# Designing a minibinder for an acidic strand edge

How can a small protein grip a surface crowded with charges that water already solvates well? This site, on an ASCH domain-containing protein from Burkholderiales, offers a strand edge and a modest nonpolar patch amid mostly acidic side chains.

The target sequence: MARPDDPPAPGRREEIEPFWLDYQRTCGVQVEGFAAASFGSTRALADELALLVCNGVKRAHATLRREFEKDLDPLPAPGEHLVVLDGAGHPRAIVRNSHVELRHFNEIDDEFAFTAGEGDLTLQWWLVAHRQDWSEQADREGFEIGETTELVLEYFELVWPQPASSAGQP

The starting binder, 65 residues long: MLPEEARRALRRNRSVDFDVELPSGRIVDVYARPSERDADGRPTRVAVYGPFGRRERIEREPLPR

Predicted starting complex, target first:
């Protein structure tokens, strides 16, 4: 039985591919590559953040740059698609990056915190929550975080499923 | 990139799984399947899931003879 504190489950490839193909076919998208991941460090948080993406509340996300450096992964780029997974690995949404920024932790501002759509949408909440989560990760993994820790900021728009306006048709 | 055994399976129009060790030491499962075929039904491109650590990435690449 999966626990809410467990890490998010791996993506379900047999579900992700048809989900992507439905988007690609329906919207005429010719991009052939995409990524899939959950947001958040636990299953419960991944469920919550995926829902916020689906509802249009969460439109940005911050990731420690080191998460891409560990295995020499490419950094995300503008125009890239991400299939957002819930905590059980089911695809819930597709977002497309509008732009990507590299920022230090101390450069996060109110506008980003609101756009990230988490908690009460305030910078103070965002800083407290993320400093706590990343400090715990840093302790587990043996690195340090601080004011100049590098973050990858992805700003994105929900592109799939299509907005509720299509659901109002006959 | 793809091991020769995997390429042989793909040329025979079959999907394949295999493990890859990432620089961090983590073992990930790579999945590959034929994604495009010529007029004779022979695979010409494949979709490859992995080997990437932070995010599952799906890439499409040619399948040489």
């Amino acid at each position: 039985m999966a626990r809410p504190d467990d890490p998010p489950a791996p993506g379900r490839r047999e579900e992700i591919e048809p989900f992507w193909l439905d988007y690609q076919r329906t919207c005429g998208v010719q991009v052939e590559g995409f990524a899939a991941a959950s947001f958040g460090s636990t299953r419960a948080l991944a469920d919550e953040l995926a829902l916020l993406v689906c509802n249009g509340v969460k439109r940005a996300h911050a990731t420690l740059r080191r998460e891409f450096e560990k295995d020499l992964d490419p950094l995300p780029a503008p125009g890239e698609h991400l299939v957002v997974l819930d905590g059980a690995g089911h695809p819930r949404a597709i977002v497309r990056n509008s732009h990507v920024e590299l920022r230090h932790f101390n450069e996060i501002d109110d506008e980003f915190a609101f756009t990230a759509g988490e908690g009460d949408l305030t910078l103070q909440w965002w800083l407290v929550a993320h400093r706590q989560d990343w400090s715990e990760q840093a302790d587990r993994e043996g690195f340090e975080i601080g004011e100049t820790t590098e973050l990858v900021l992805e700003y994105f728009e929900l592109v799939w499923p299509q907005p509720a306006s299509s659901a109002g048709q006959p | 990139m793809l091991p020769e055994e995997a390429r042989r399976a793909l040329r025979r129009n079959r999907s394949v799984d295999f493990d890859v060790e990432l620089p961090s030491g983590r073992i990930v499962d790579v999945y590959a399947r034929p994604s495009e075929r010529d007029a004779d039904g022979r695979p010409t491109r494949v979709a490859v899931y992995g080997p990437f650590g932070r995010r599952e990435r799906i890439e499409r690449e040619p399948l040489p003879r």

Every structure and binding effect here, however plausible, is computed rather than measured. Substitutions are always in the binder, and the residues they touch belong to the target.

## Trial 1

Aspartate goes in place of Ser24, asparagine in place of Arg55, and phenylalanine in place of Arg60. Ser24 hydrogen-bonds to target Asp71, and Arg60 touches Glu32. Arg55 lies against target Ala35, Ala37, Phe68 and Leu82 and salt-bridges Glu154.

Upon these substitutions, the complex is predicted to form less readily. No reliable binding arrangement emerges, so the contacts cannot say why.

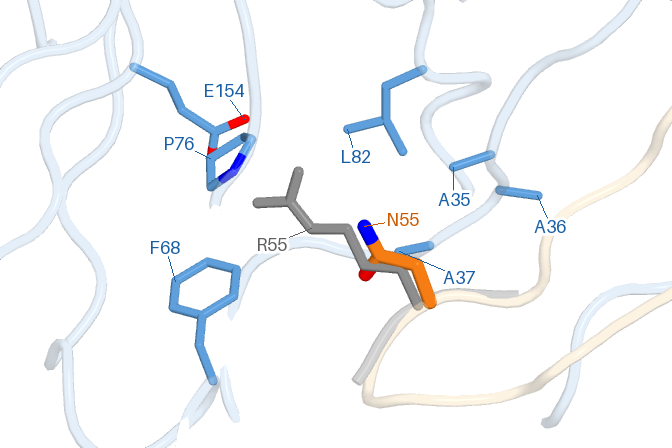
Asparagine (orange) in place of Arg55 (gray), with target Ala35, Phe68 and Glu154 (blue). Dashes in these pictures mark polar contacts in a single prediction; the text counts only contacts that most of the models share.

## Trial 2

Serine goes in place of Gly53, glutamine in place of Arg54, and lysine in place of Glu56. Gly53 and Arg54 make backbone hydrogen bonds to target Asp73, Arg54 touches Glu67 and Phe68, and Glu56 engages Arg13 and Ala36.

With these changes, the modelled complex holds about as before, and the starting design stays. Positions 53 and 54 largely disengage, while Lys56 salt-bridges target Asp73, perhaps compensating.

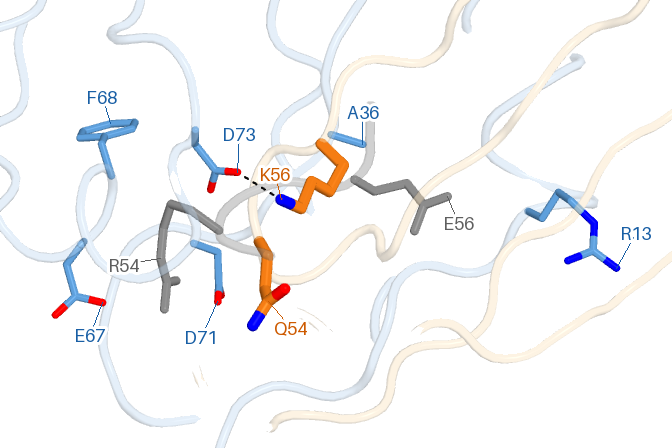
Lysine in place of Glu56 and glutamine in place of Arg54, with target Arg13 and Asp73.

## Trial 3

Tryptophan goes in place of Tyr49, alanine in place of Gly50, and glutamate in place of Gly53. Tyr49 touches target Arg13 and hydrogen-bonds to Glu17, Gly50 has no steady partner, and Gly53 bonds to Asp73.

All told, this variant is predicted to bind more strongly, and it becomes the working design. Trp49 covers target Arg13, Ile16 and Glu17, while Glu53 makes a backbone hydrogen bond to Asp71 despite their like charges. The larger ring may bury more nonpolar surface, though its contribution is not isolated.

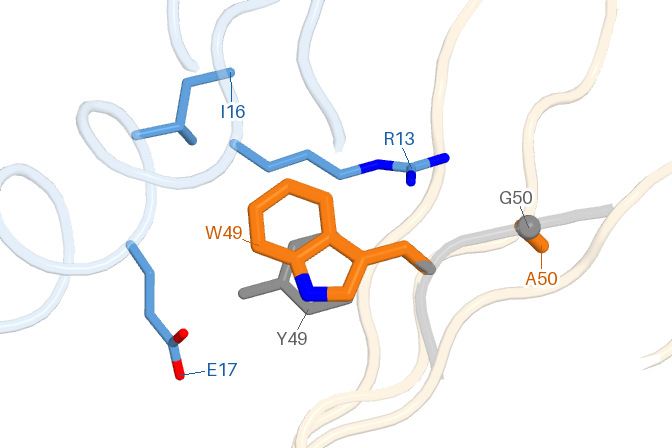
Tryptophan in place of Tyr49 and alanine in place of Gly50, with target Arg13, Ile16 and Glu17.

## Trial 4

Asparagine goes in place of Arg54, methionine in place of Glu56, and threonine in place of Arg60. Arg54 touches target Thr63, Glu67 and Phe68, Glu56 salt-bridges Arg13, and Arg60 engages Leu21, Gln24 and Glu32.

Upon substitution, the complex is expected to form more readily, and all three carry forward. Asn54 touches target Glu67, while Met56 and Thr60 keep the backbone pairing with Ala36 and Glu32. The lost salt bridges may have been worth little, as is common in water-exposed positions.

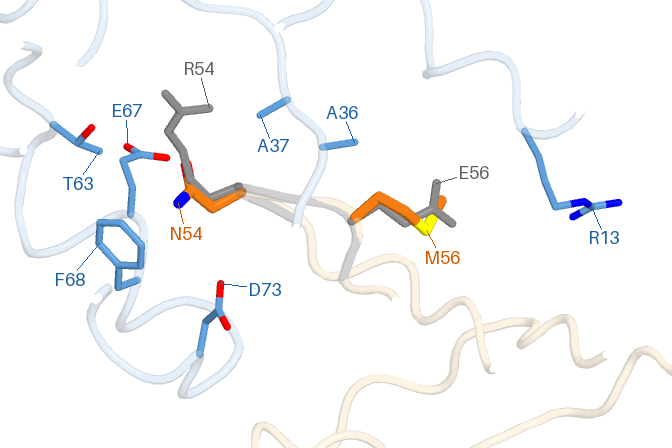
Asparagine in place of Arg54 and methionine in place of Glu56, with target Arg13, Ala36 and Glu67.

## Trial 5

Histidine goes in place of Leu22, methionine in place of Asn54, and asparagine in place of Arg57. Leu22 touches target Asp71 and Asn54 touches Glu67. Arg57 salt-bridges Asp73 and bonds to the Pro74 backbone.

Owing to these substitutions, the modelled complex weakens greatly. His22 and Met54 gain contacts, but Asn57 only grazes target Phe34 and Ala35. Losing arginine's reach and charge probably outweighs the gains.

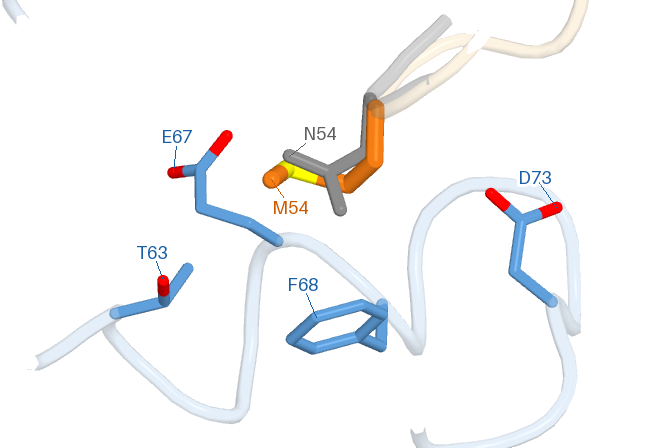
Methionine in place of Asn54, with target Thr63, Glu67 and Phe68.

## Trial 6

Methionine goes in place of Glu53, which bonds to target Asp71, and valine in place of Arg55, which spans the nonpolar patch to Glu154.

Overall, this variant is predicted to bind far more weakly. Met53 reaches target Glu67 and Phe68, but Val55 touches only Ala37. A short nonpolar side chain seems a poor substitute for arginine here.

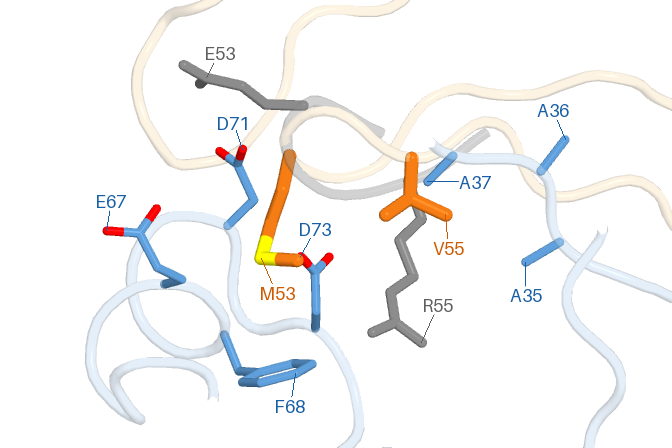
Valine in place of Arg55 and methionine in place of Glu53, with target Ala37, Glu67 and Phe68.

## Trial 7

Phenylalanine goes in place of Tyr31, and tyrosine in place of both Phe52 and Met56. Tyr31 touches target Arg13, Phe52 touches Asp71 and Asp73, and Met56 pairs with Ala36.

Upon these changes, the computed complex forms less readily. Phe31 keeps its contact, Tyr52 shifts toward target Pro74, and Tyr56 reaches Gly11. Binder Arg57 loses its salt bridge to Asp73, which may contribute.

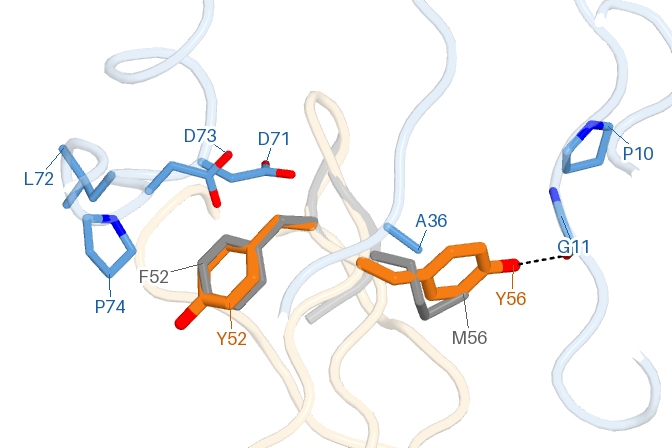
Tyrosine in place of Met56 and Phe52, with target Gly11, Ala36, Asp73 and Pro74.

## Trial 8

Phenylalanine goes in place of Tyr31, tyrosine in place of Trp49, and asparagine in place of Arg55. Both original rings rest on target Arg13, while Arg55 reaches Glu154.

Owing to this combination, the predicted complex weakens sharply. The binder shifts, Tyr49 misses target Ile16, and Asn55 retains only Ala37. Two footholds are probably eroded together.

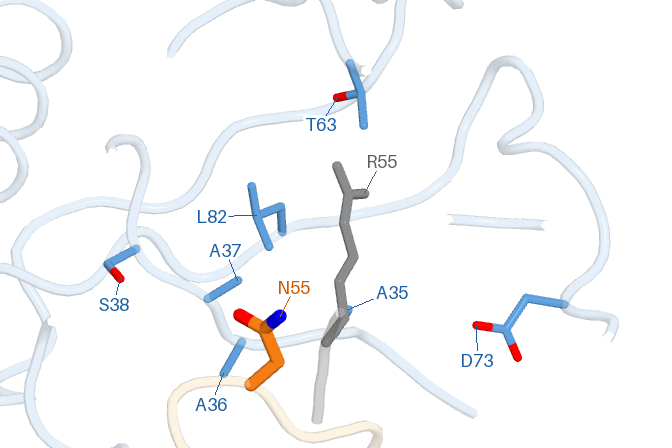
Asparagine in place of Arg55, with target Ala35, Ala37 and Leu82.

## Trial 9

Aspartate goes in place of Pro23, and asparagine in place of both Tyr31 and Arg55. The originals touch target Leu72, Arg13 and the nonpolar patch, respectively.

All told, this variant is expected to bind far more weakly. It has no dependable placement on the target, although losing Arg55 is again a plausible cause.

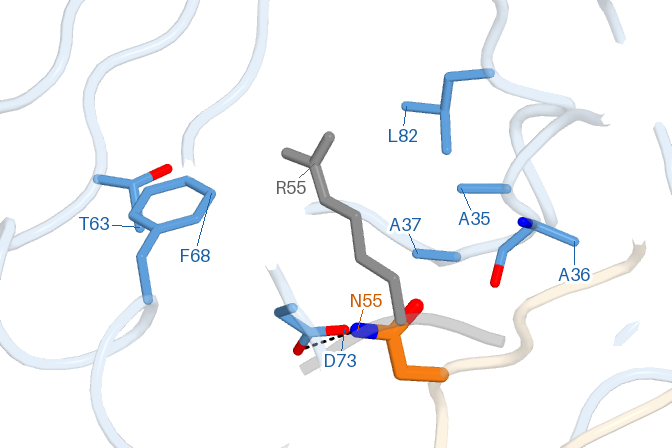
Asparagine in place of Arg55, with target Ala35, Phe68 and Leu82.

## Trial 10

Methionine goes in place of Arg26, glycine in place of Ala47, and serine in place of Arg55. The arginines salt-bridge target Asp71 and Glu154, respectively, while Ala47 has no steady partner.

Upon substitution, the complex is predicted to form much less readily. Its geometry is uncertain, but removing positive charges plausibly hurts against an acidic surface.

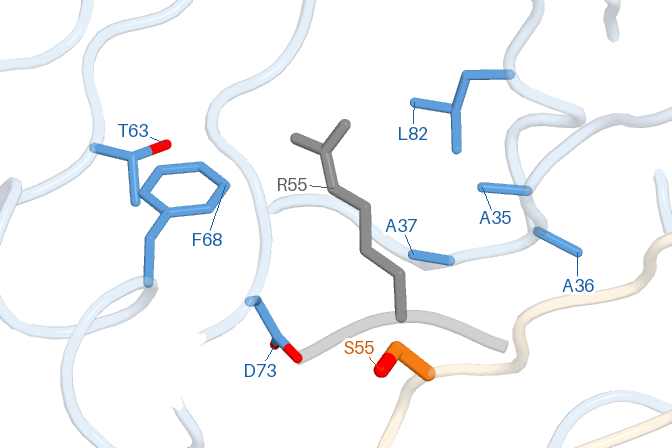
Serine in place of Arg55, with target Ala35, Ala37 and Phe68.

## Trial 11

Alanine goes in place of Arg12, in the binder's helix, and isoleucine in place of Ala47, in its third strand. Neither original steadily touches the target.

Owing to this pair, the modelled complex strengthens, and both join the working design. Ile47 just brushes target Glu17, and binder Ile58 gains Ala35, while Arg55 loses Ala37 and Leu82. These contacts do not readily explain the gain.

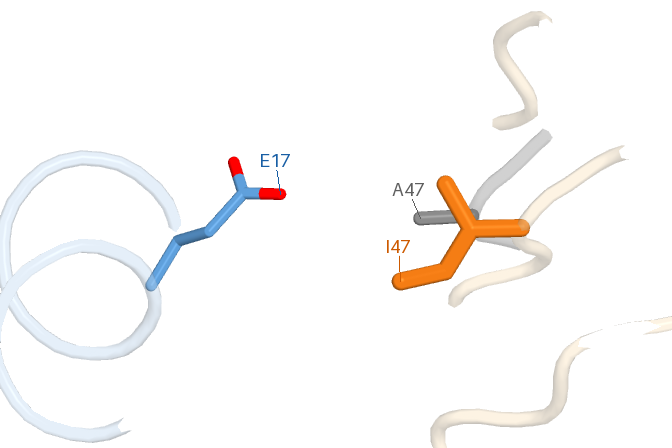
Isoleucine in place of Ala47, with target Glu17.

## Trial 12

Valine goes in place of Ser35, tyrosine in place of Phe52, and serine in place of Glu59. Ser35 lacks a steady partner, Phe52 touches target Asp71 and Asp73, and Glu59 grazes Glu32 and Gly33.

Altogether, this variant is predicted to bind about as strongly, and it is not kept. Contacts are unchanged, suggesting tolerant positions.

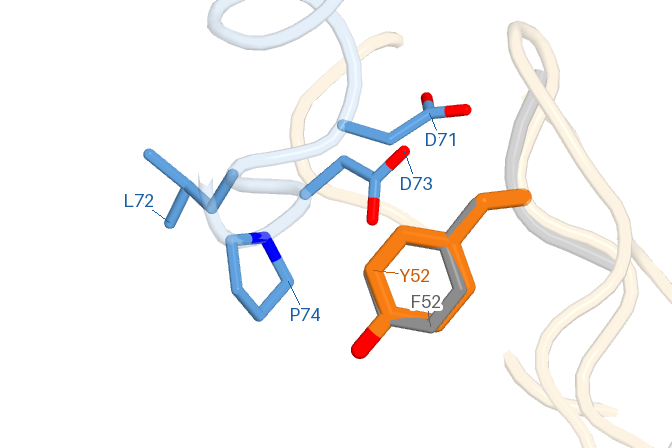
Tyrosine in place of Phe52, with target Asp71 and Asp73.

## Trial 13

Leucine goes in place of both Pro23 and Ile58, and lysine in place of Glu53. Pro23 touches target Leu72, Ile58 lies against Phe34 and Ala35, and Glu53 bonds to Asp71.

Upon these substitutions, the computed complex forms far less readily. Leu23 adds a backbone hydrogen bond, but Leu58 loses target Ala35 and Lys53 sits beside Lys70. Local repulsion may matter, even on a mostly acidic site.

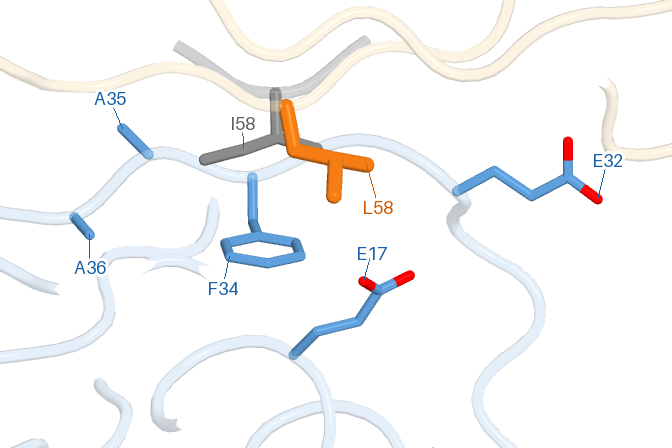
Leucine in place of Ile58, with target Phe34 and Ala35.

## Trial 14

Valine goes in place of both Ser35 and Thr60, and tyrosine in place of Phe52. Ser35 makes no steady contact, Thr60 pairs with the target's Glu32 backbone, and Phe52 touches Asp71 and Asp73.

With these changes, the predicted complex holds much as before, and the working design stands. Tyr52 shifts toward target Pro74. Binder Val60 and Glu53 lose backbone hydrogen bonds while Ser24 gains one, perhaps partly compensating.

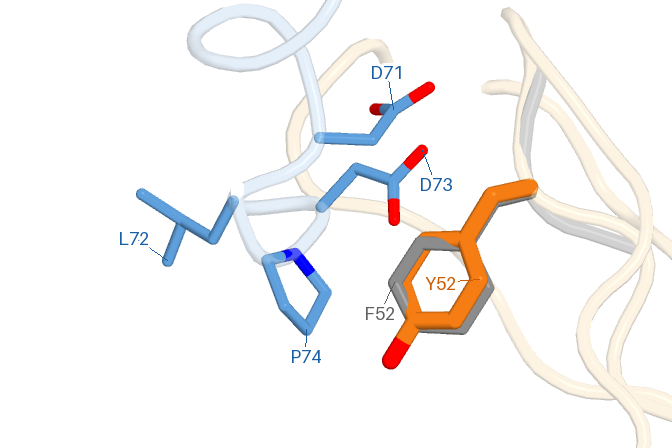
Tyrosine in place of Phe52, with target Asp73 and Pro74.

## Trial 15

Lysine goes in place of Ser24, glutamate in place of Arg55, and phenylalanine in place of Ile58. Ser24 grazes target Lys70 and Asp71, Arg55 salt-bridges Glu154, and Ile58 touches Phe34 and Ala35.

All told, this variant is predicted to bind far more weakly. Lys24 and Phe58 gain contacts, but Glu55 loses the salt bridge and approaches target Asp73. The charge reversal probably overwhelms the added packing.

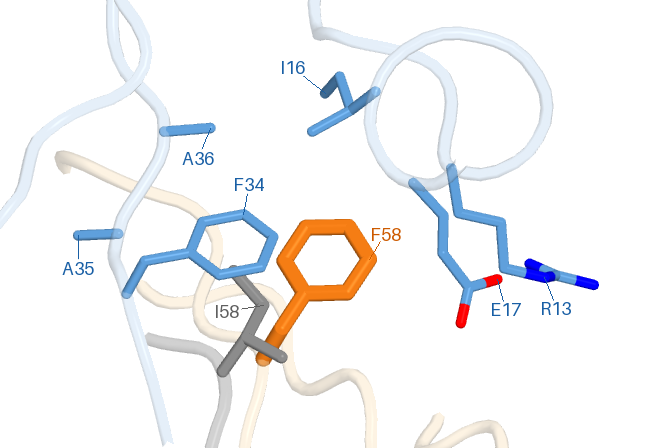
Phenylalanine in place of Ile58, with target Arg13, Ile16, Glu17 and Phe34.

## Trial 16

Glutamine goes in place of Arg26 and aspartate in place of Arg45. These arginines salt-bridge target Asp71 and Glu32, respectively.

Upon substitution, the complex is expected to form less readily. Neither newcomer holds a target contact, suggesting that at least one of these bridges helps.

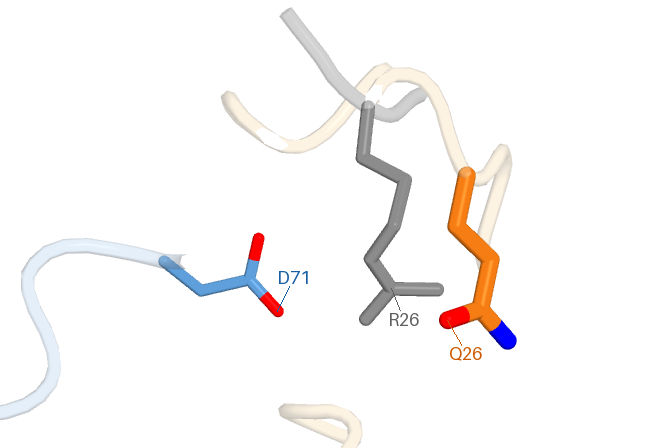
Glutamine in place of Arg26, with target Asp71.

## What the target wants

The best design comes from trial 11 and also carries the substitutions of trials 3 and 4. It is predicted to bind far more strongly than the start.

Its sequence: MLPEEARRALRANRSVDFDVELPSGRIVDVYARPSERDADGRPTRVIVWAPFENRMRIETEPLPR

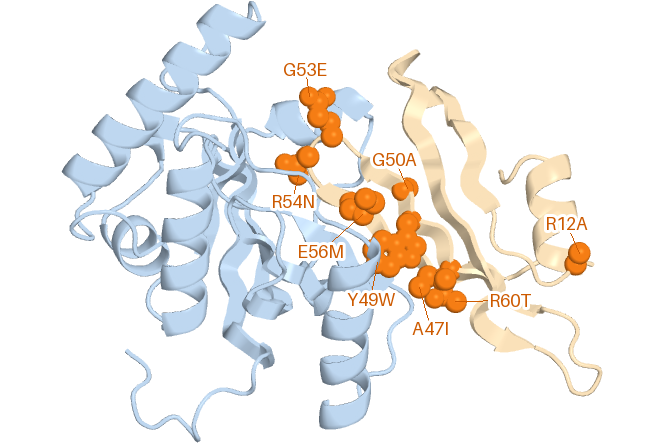
The final complex, with the target pale blue, the binder pale orange, and side chains that differ from the start as orange spheres.

The predictions favor a binder strand whose positions 56, 58 and 60 pair with the backbone of target Ala36, Phe34 and Glu32. Uncharged methionine, isoleucine and threonine suit these positions. Binder Arg55 appears central, laying its long side chain across target Ala35 and Phe68 to reach Glu154: every variant replacing it fares worse. The predictions also favor tryptophan at binder position 49, against target Arg13, Ile16 and Glu17, and arginines at binder positions 26, 45 and 57, facing target carboxylates.

They disfavor shortening those arginines, reversing their charge, or placing lysine at binder position 53, beside target Lys70. Because substitutions always come in groups here, each single-position preference remains an inference.